# Mutating an antibody Fv against a glutaredoxin family protein

The target is a glutaredoxin family protein from Pseudomonadota: MHTLTLYHRAGCHLCDDMLQELERMGPDVGFVISRVDIDADPALARRFNEKIPVLALGEDIICCHRLDERVLRQALSDG

The starting Fv, numbered sequentially along each of VH and VL, is: VH: EVKLEESGGGLVQPGGSMKLSCAASGFDISKYEMDWVRQSPEKGLEWVAEIMKLIGSDAIHYAESVKGRFTVSRDDSKSSVYLQMNSLRAEDTGIYYCSGNSLEYWGQGTLVTVSA VL: QVVLTQSPGIMSASPGEKVTITCSASSSVGYMYWFQQKPGTSPKLWIYSNSKLASGVPARFRGSGSGTSYSLTISRMEAEDAATYYCQQGYYYPYTFGGGTKLEIK

Modelled complex:
Amino acid sequence: MHTLTLYHRAGCHLCDDMLQELERMGPDVGFVISRVDIDADPALARRFNEKIPVLALGEDIICCHRLDERVLRQALSDG
Amino acid sequence: EVKLEESGGGLVQPGGSMKLSCAASGFDISKYEMDWVRQSPEKGLEWVAEIMKLIGSDAIHYAESVKGRFTVSRDDSKSSVYLQMNSLRAEDTGIYYCSGNSLEYWGQGTLVTVSA
Amino acid sequence: QVVLTQSPGIMSASPGEKVTITCSASSSVGYMYWFQQKPGTSPKLWIYSNSKLASGVPARFRGSGSGTSYSLTISRMEAEDAATYYCQQGYYYPYTFGGGTKLEIK
């Protein structure tokens, strides 16, 4: 069971889209999503303001802006 | 102890090419953004480029003034970041710094002079 | 792009004086960073996320502001504080720096 971190912001349409795609995948792939609002942490906001949504596995960034499902599945199967 | 060390600067004619290197130690460049920033008396400090590792690719951004002419890249096995500079212009003259972790770590800089 | 305008461009202060350097942004940014640079050396991160001091920065330094208006304050000038100070925004691409404020000791 892997925990994915989704860095997001309120009112971000691409963030909402990525979350919906992840929720559709989740039952089949076996991960949980930890959502982090970048505006709660100045360092995260600075780092990710132009990059959100950002999907990470630990310290590794899987994708930005749009879900790359193939890369995600490969990252989870390697673990 | 984090160390960043730039190299590869020097004198080059307009229209020429040059490749800068940044060797990192004490810092895992594959986990954080790495940036190039340059400095000249005329323009002060100017951000040039950023590279961030993604699984299977990189996220890369350039200042508009260098887009299409400069290419940032990385070799994680050598703990190094590179800046390939082509079609150089006089306004590209300056000290080029390698910087990491949201501009927290800085190298000593390498001087690039573009002069006829 | 976000233009950062620093004021003043150059100033002098006597030991013990309060110093304030300002940075105005052409549009609202989330956070401001400040760098100190002495001749012949690279910039050093001095203040991050508006008001947090980088490691080793003396407590006499303070950062403040929000939106388009930011400042760096030294409560009591010391000779070692003579340097050029730059504000920097990394919230929007392209990242931009202010033109710098050269602070001299009298």
């Amino acid at each position: 069971m892997h925990t994915l971190t989704l860095y997001h912001r309120a009112g971000c349409h691409l963030c909402d889209d990525m979350l919906q795609e992840l929720e559709r995948m989740g039952p089949d792939v076996g991960f949980v999503i930890s959502r982090v609002d970048i505006d709660a942490d100045p360092a995260l906001a600075r780092r990710f303001n132009e990059k959100i949504p950002v999907l990470a596995l630990g310290e590794d960034i899987i994708c930005c802006h749009r879900l790359d499902e193939r890369v995600l599945r490969q990252a989870l199967s390697d673990g | 102890e984090v160390k960043l060390e730039e190299s590869g600067g020097g004198l080059v004619q307009p229209g020429g090419s040059m490749k800068l290197s940044c060797a990192a130690s004490g810092f895992d460049i594959s986990k954080y953004e790495m940036d190039w920033v340059r400095q000249s008396p005329e323009k002060g400090l100017e951000w040039v480029a950023e590279i961030m590792k993604l699984i299977g690719s990189d996220a890369i951004h350039y200042a508009e003034s260098v887009k299409g002419r400069f290419t940032v890249s990385r070799d994680d096995s050598k703990s190094s970041v590179y800046l390939q500079m082509n079609s150089l212009r006089a306004e590209d003259t300056g000290i080029y710094y390698c910087s990491g972790n949201s501009l927290e770590y800085w190298g000593q800089g390498t001087l690039v002079t573009v002069s006829a | 792009q976000v233009v950062l305008t620093q004021s003043p461009g150059i100033m002098s202060a006597s030991p013990g004086e309060k110093v304030t350097i300002t940075c105005s942004a052409s549009s609202s940014v989330g956070y401001m960073y400040w760098f100190q640079q002495k001749p012949g050396t690279s910039p050093k991160l001095w203040i991050y996320s508006n008001s947090k001091l980088a490691s080793g920065v003396p407590a006499r330094f303070r950062g403040s502001g929000s939106g388009t208006s930011y400042s760096l304050t030294i409560s009591r000038m010391e000779a070692e504080d003579a340097a050029t100070y730059y504000c920097q925004q990394g919230y929007y691409y392209p990242y931009t720096f202010g033109g710098g404020t050269k602070l001299e000791i009298k």

Every structure and binding outcome here comes from a computed prediction, not a measurement.

## Step 1: VL Tyr92Asn and Tyr93Phe

VL Tyr92 grazes target Asn49 and Glu50. VL Tyr93 rests on Glu50, makes a backbone hydrogen bond with it, and also bonds to target Lys51.

Once both mutations are made, the Fv is predicted to bind about as before, so the starting design remains the current lead. Phe93 keeps the Glu50 contacts but loses the Lys51 bond, while VH Ser102 gains a backbone bond to target Arg46. The Tyr93 hydroxyl appears dispensable.

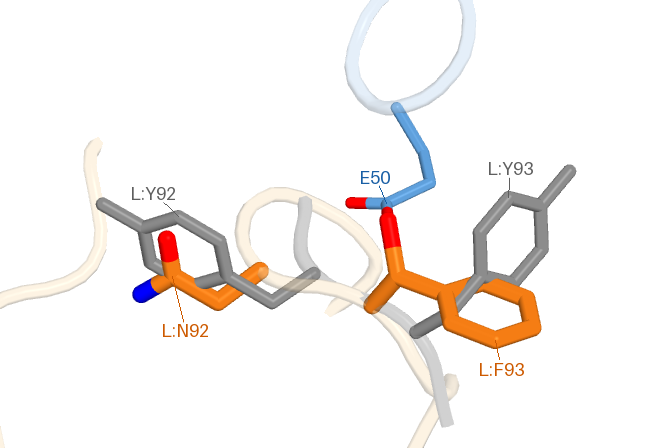
VL Tyr92Asn and Tyr93Phe near target Glu50, with the old binder laid onto the new pose, old side chains gray, new ones orange and target residues blue. Dashes in these pictures mark polar contacts in a single prediction; a bond that most other predictions lack is treated as absent in the text.

## Step 2: VH Leu54Glu

VH Leu54, in CDR-H2, lies against target Ile61. With glutamate introduced, predicted affinity falls, and leucine stays. The variant cannot be placed reliably on the target. A likely reason is the cost of stripping water from a carboxylate beside a nonpolar side chain.

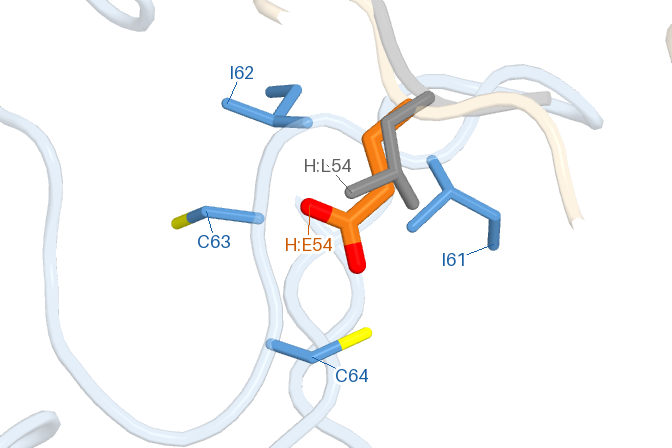
VH Leu54Glu beside target Ile61, Ile62, Cys63 and Cys64.

## Step 3: VH Lys53Asp and VL Tyr92Phe

VH Lys53 has only slight contact with target Ile61, as does VL Tyr92 with target Asn49 and Glu50. The double mutant is a far weaker predicted binder than the current lead and is dropped. Its placement is uncertain, and the sparse original contacts do not explain so large a loss.

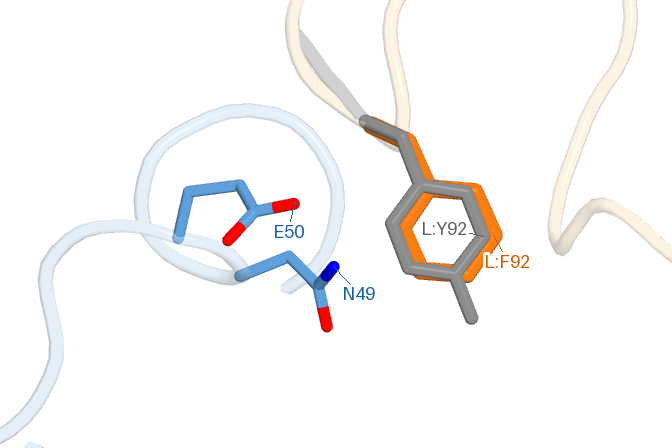
VL Tyr92Phe beside target Asn49 and Glu50.

## Step 4: VH Tyr32Asp and VL Tyr33Glu

VH Tyr32 brushes target Arg47, and VL Tyr33 leans on target Arg46. Once both become acidic, modelled binding is much the same, and neither mutation is kept. Asp32 stays marginal, while VL Glu33 hydrogen-bonds to target Asn49, which may offset the lost ring contact.

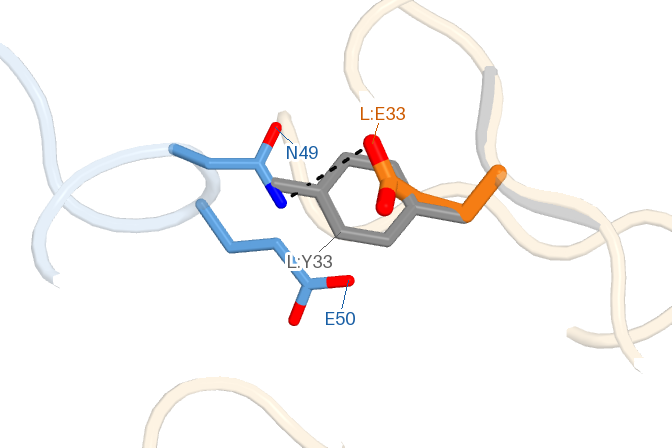
VL Tyr33Glu near target Asn49 and Glu50, with the old binder laid onto the new pose.

## Step 5: VL Gly90Leu and Tyr91Arg

In CDR-L3, Gly90 scarcely reaches target Arg46. VL Tyr91 hydrogen-bonds to target Arg9 and Asn49 and lies against Ala45 and Asn49.

With both mutations introduced, predicted affinity rises, and this variant becomes the current lead. Leu90 now presses against Arg46, whereas Arg91 gives up the tyrosine's contacts and sits near the like-charged Arg9. Elsewhere, VH Ser102 and VL Leu45 engage Arg46, and VL Tyr31 bonds to target Asp39. Better enclosure of Arg46 may outweigh the repulsion, though neither mutation can be credited alone.

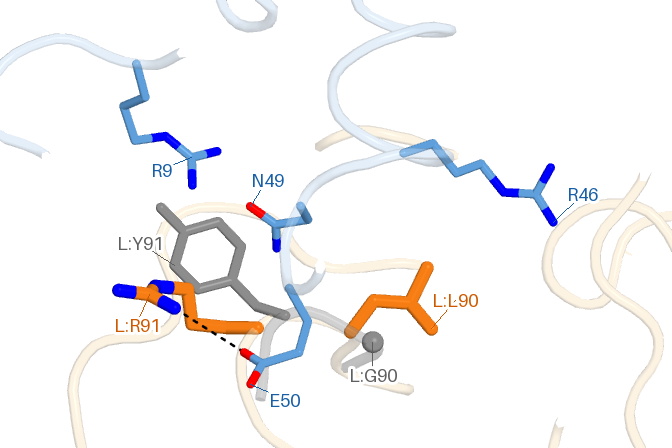
VL Gly90Leu and Tyr91Arg among target Arg9, Arg46, Asn49 and Glu50, with the old binder laid onto the new pose.

## Step 6: VL Tyr33Thr

The ring of VL Tyr33, in CDR-L1, lies against target Arg46. The threonine variant is comparable to the current lead in predicted binding and is not retained. Its shorter side chain hardly reaches Arg46, again suggesting that the ring is not essential.

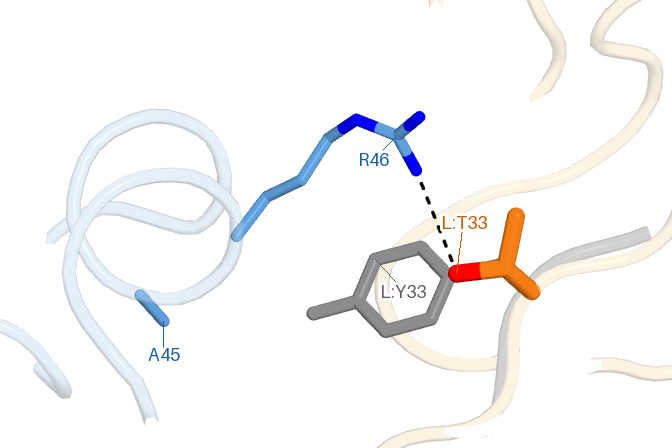
VL Tyr33Thr beside target Ala45 and Arg46.

## Step 7: VH Glu33Tyr and Leu103Val

VH Glu33 forms salt bridges with target Arg47 and Lys51, while VH Leu103 skims target Arg46. Once both are replaced, the Fv is predicted to bind far more loosely, and the pair is discarded. No dependable complex emerges. Losing the acid that pairs with these bases is a plausible cause, although Val103 may contribute.

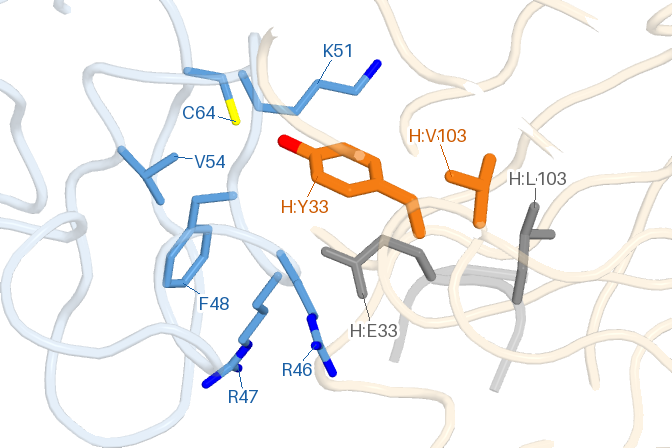
VH Glu33Tyr and Leu103Val near target Arg46, Arg47, Phe48 and Lys51.

## Step 8: VH Lys31Phe and Leu54Lys

VH Lys31 makes a backbone hydrogen bond with target Arg47 and lies along target Glu59; VH Leu54 covers target Ile61. With these mutations introduced, computed affinity falls sharply, and the current lead stands. The binding geometry is unresolved. Removing a positive charge beside an acid and adding one beside a nonpolar surface could both be costly.

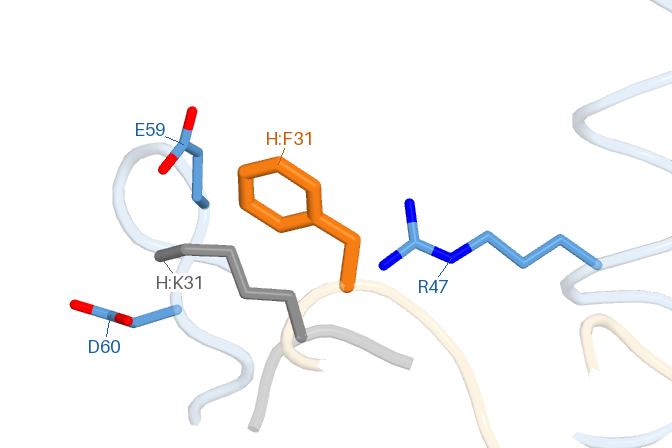
VH Lys31Phe near target Arg47, Glu59 and Asp60.

## Step 9: VL Tyr31Val and Leu90Gly

VL Tyr31 hydrogen-bonds to target Asp39 and contacts Ala45, and VL Leu90 rests on target Arg46. This variant is a much weaker predicted binder and is set aside. There is no trustworthy model of its contacts, but valine cannot supply the hydroxyl bond and glycine has no side chain to pack, so either loss may matter.

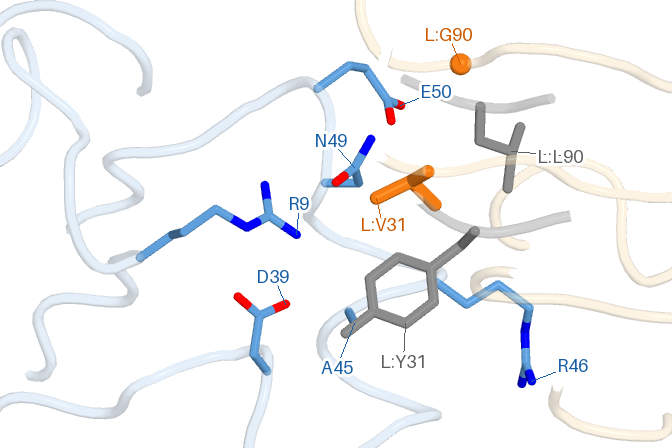
VL Tyr31Val and Leu90Gly near target Asp39, Ala45 and Arg46.

## Step 10: VH Lys53Trp and VL Leu90Arg

VH Lys53 sits at the edge of target Ile61, and VL Leu90 meets target Arg46. Once both mutations are made, expected binding is far looser, so neither is kept. The Fv finds no well-defined position. Arg90 may repel Arg46, but this loss also shares the removal of Lys53 with step 3, so that lysine may have an indirect role.

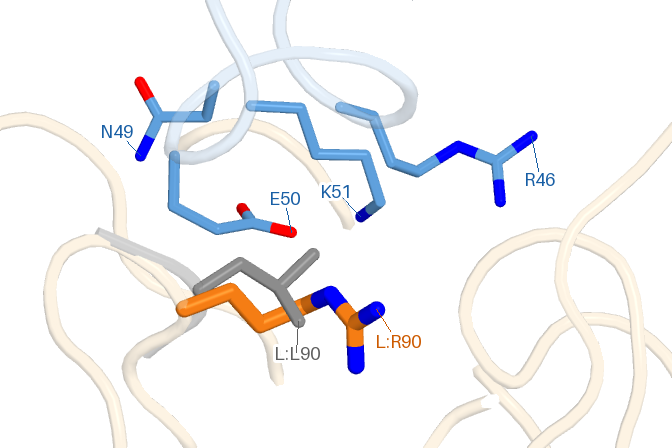
VL Leu90Arg near target Arg46, Asn49, Glu50 and Lys51.

## Step 11: VL Gly30Arg and Lys52Tyr

VL Gly30 has no consistent target contact, and VL Lys52 lies against target Pro42. With both mutations introduced, predicted affinity rises, and the pair joins the current lead.

Tyr52 keeps the Pro42 contact. Arg30 lies against target Arg9 despite their shared charge, and VL Arg91 is no longer close to Arg9. Aromatic rings suit proline, and arginines can stack on each other, so either mutation could account for the gain.

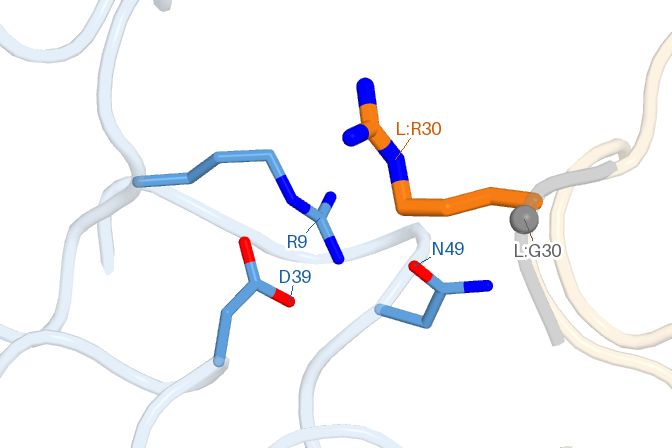
VL Gly30Arg near target Arg9, Asp39 and Asn49.

## Step 12: VL Tyr48Phe

VL Tyr48, a framework residue, also contacts target Pro42. The phenylalanine variant roughly matches the current lead in predicted binding, and tyrosine stays. Phe48 preserves the contact, which suggests that it depends on the ring rather than the hydroxyl.

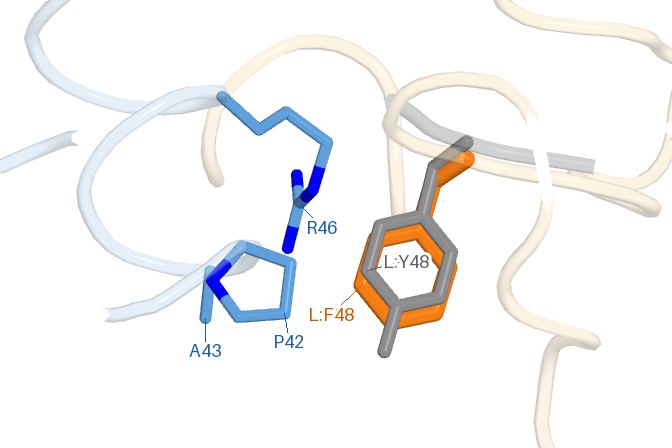
VL Tyr48Phe near target Pro42, Ala43 and Arg46.

## Step 13: VH Ser102Tyr and VL Arg30Asp

VH Ser102, in CDR-H3, makes a backbone hydrogen bond with target Arg46, and VL Arg30 lies along target Arg9. Once both are replaced, the Fv is predicted to bind more loosely, and the variant is dropped.

Tyr102 keeps the backbone bond and adds packing and a hydrogen bond with target Arg47, but VH Tyr32 and Glu33 lose their hold on that arginine. Asp30 makes little contact, and VL Arg91 again approaches Arg9. The new contacts may simply displace better ones.

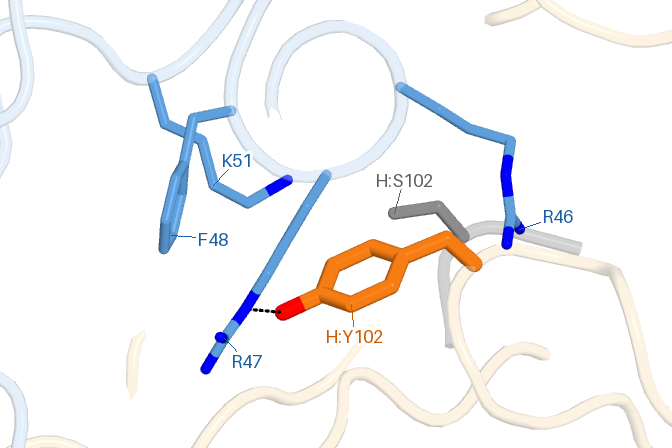
VH Ser102Tyr near target Arg46, Arg47, Phe48 and Lys51.

## Step 14: VL Tyr52Arg and Leu90Gly

VL Tyr52 covers target Pro42, while VL Leu90 now only brushes target Arg46, Asn49 and Glu50. With the pair introduced, modelled affinity falls, and the current lead is unchanged. Arg52 still meets Pro42, but Gly90 no longer reaches Arg46. The missing ring or a more flexible CDR-L3 could be responsible.

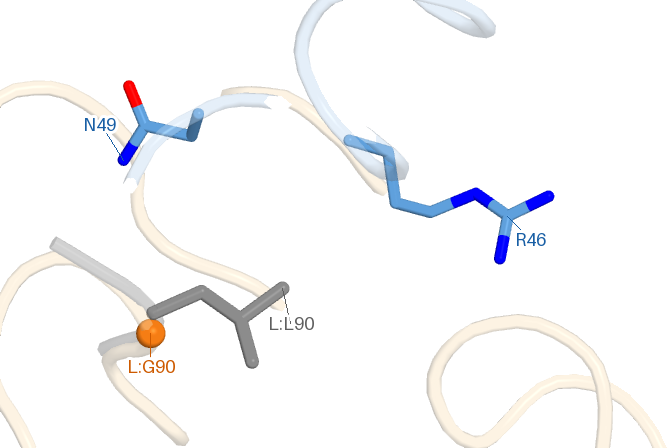
VL Leu90Gly near target Arg46 and Asn49.

## Step 15: VL Tyr33Arg and Tyr93Arg

VL Tyr33 rests on target Arg46, and VL Tyr93 on target Glu50. The double mutant is a far weaker predicted binder and is rejected.

Arg33 makes scant contact with Arg46, and Arg93 sits near the like-charged target Lys51. VH Glu33 loses its bridge to target Arg47, VH Ser102 its bond to Arg46, and VL Tyr31 its contact with target Ala45. Added positive charge may unsettle the fit along this basic helix.

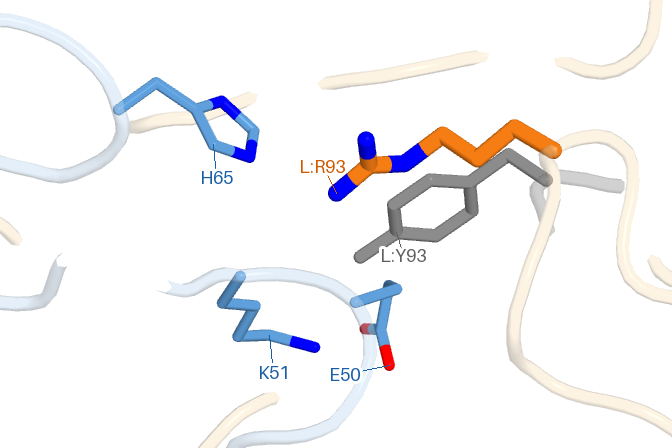
VL Tyr93Arg near target Glu50, Lys51 and His65.

## Step 16: VH Leu54Phe and VL Tyr95Met

VH Leu54 contacts target Ile61, and VL Tyr95 hydrogen-bonds to target Lys51. Once both mutations are made, computed binding is looser, and neither is carried forward. Phe54 spreads over target Ile61, Cys63 and Cys64, while Met95 finds no lasting partner. The broader nonpolar contact may fail to repay the lost hydrogen bond.

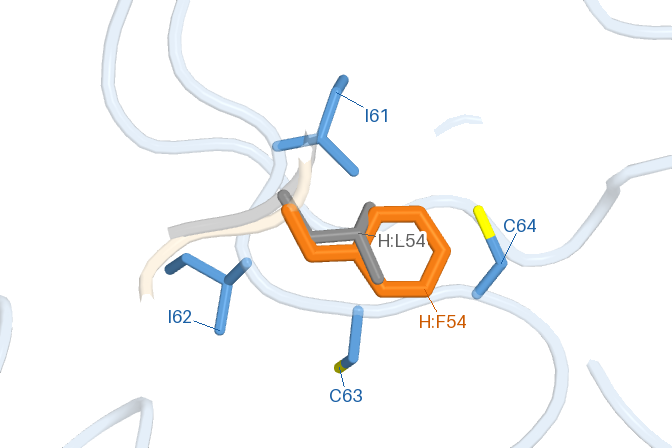
VH Leu54Phe beside target Ile61, Ile62, Cys63 and Cys64.

## Step 17: VL Tyr93Arg

VL Tyr93, which lies against target Glu50, is now mutated alone. With arginine introduced, predicted affinity rises, and the variant becomes the current lead.

The contacts do not explain the gain: Arg93 is near the positive target Lys51, and VH Glu33 loses its bridge to target Arg47 and its packing against Lys51. The result does implicate VL Tyr33Arg, alone or in combination, in the loss at step 15.

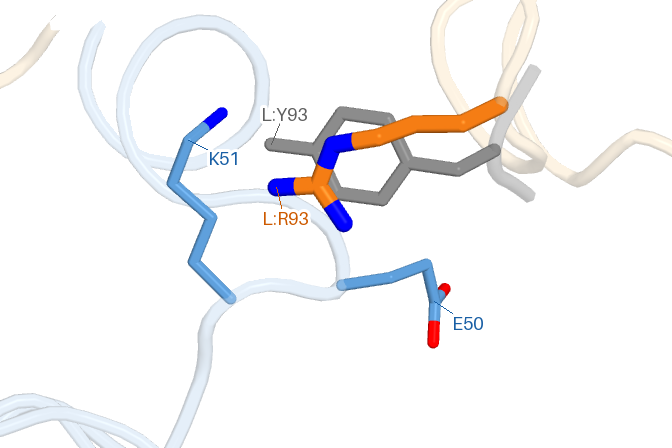
VL Tyr93Arg beside target Glu50 and Lys51.

## Step 18: VH Lys31Arg and VL Leu90Ser

VH Lys31 has a backbone bond with target Arg47, contacts Glu59 and forms a salt bridge with Asp60. VL Leu90 lightly touches target Arg46 and Asn49.

The variant is comparable in predicted binding, so the current lead stays. Arg31 keeps the backbone bond and moves the bridge to Glu59, apparently an even exchange. Ser90 remains peripheral, suggesting that leucine's bulk is not required here.

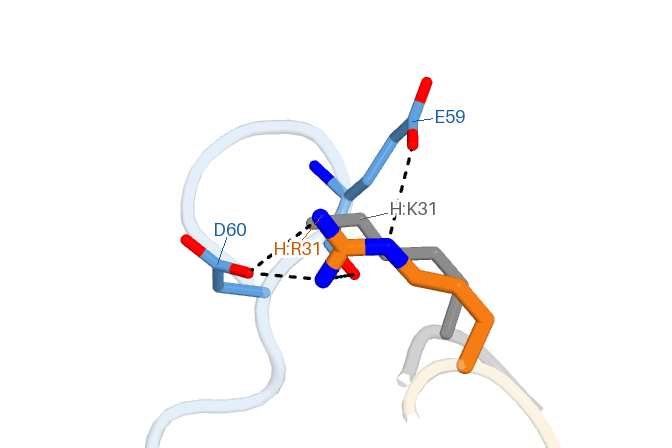
VH Lys31Arg beside target Glu59 and Asp60.

## The resulting Fv

The best design comes from step 17 and carries VL Gly30Arg, Lys52Tyr, Gly90Leu, Tyr91Arg and Tyr93Arg, with VH unchanged. It is predicted to bind far better than the start, through a confidently modelled interface.

Its sequence is: VH: EVKLEESGGGLVQPGGSMKLSCAASGFDISKYEMDWVRQSPEKGLEWVAEIMKLIGSDAIHYAESVKGRFTVSRDDSKSSVYLQMNSLRAEDTGIYYCSGNSLEYWGQGTLVTVSA VL: QVVLTQSPGIMSASPGEKVTITCSASSSVRYMYWFQQKPGTSPKLWIYSNSYLASGVPARFRGSGSGTSYSLTISRMEAEDAATYYCQQLRYRPYTFGGGTKLEIK

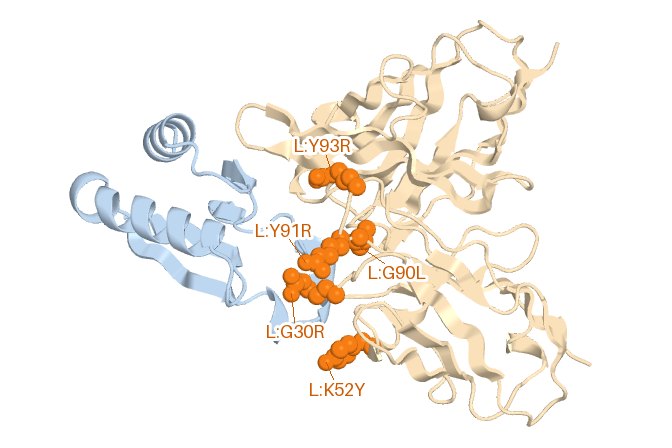
The final complex, with the target pale blue, the binder pale orange and side chains that differ from the start as orange spheres.

## What this target wants from a binder

On VH, the predictions favor nonpolar Leu54 and Ile55 against the target strand around Ile61, with Ile55 also pairing backbone to backbone. They favor a base at position 31 facing target Glu59 and Asp60, and an acid at 33 facing target Lys51. In the final model, CDR-H3 holds target Arg46 through backbone bonds from Asn101 and Ser102 and a salt bridge from Glu104.

On VL, the favored design has rings at 48 and 52 around target Pro42, Tyr31 bonded to target Asp39, and Tyr95 bonded to target Lys51. Arginines suit positions 30, 91 and 93, the first two bridging to target Glu50, so a nearby like charge need not disqualify a residue.

The predictions argue against charge at VH 54 and arginine at VL 33. On the less certain evidence of paired mutations, they also discourage glycine or arginine at VL 90 and the removal of VH Glu33, VH Lys53, VL Tyr31 or VL Tyr95.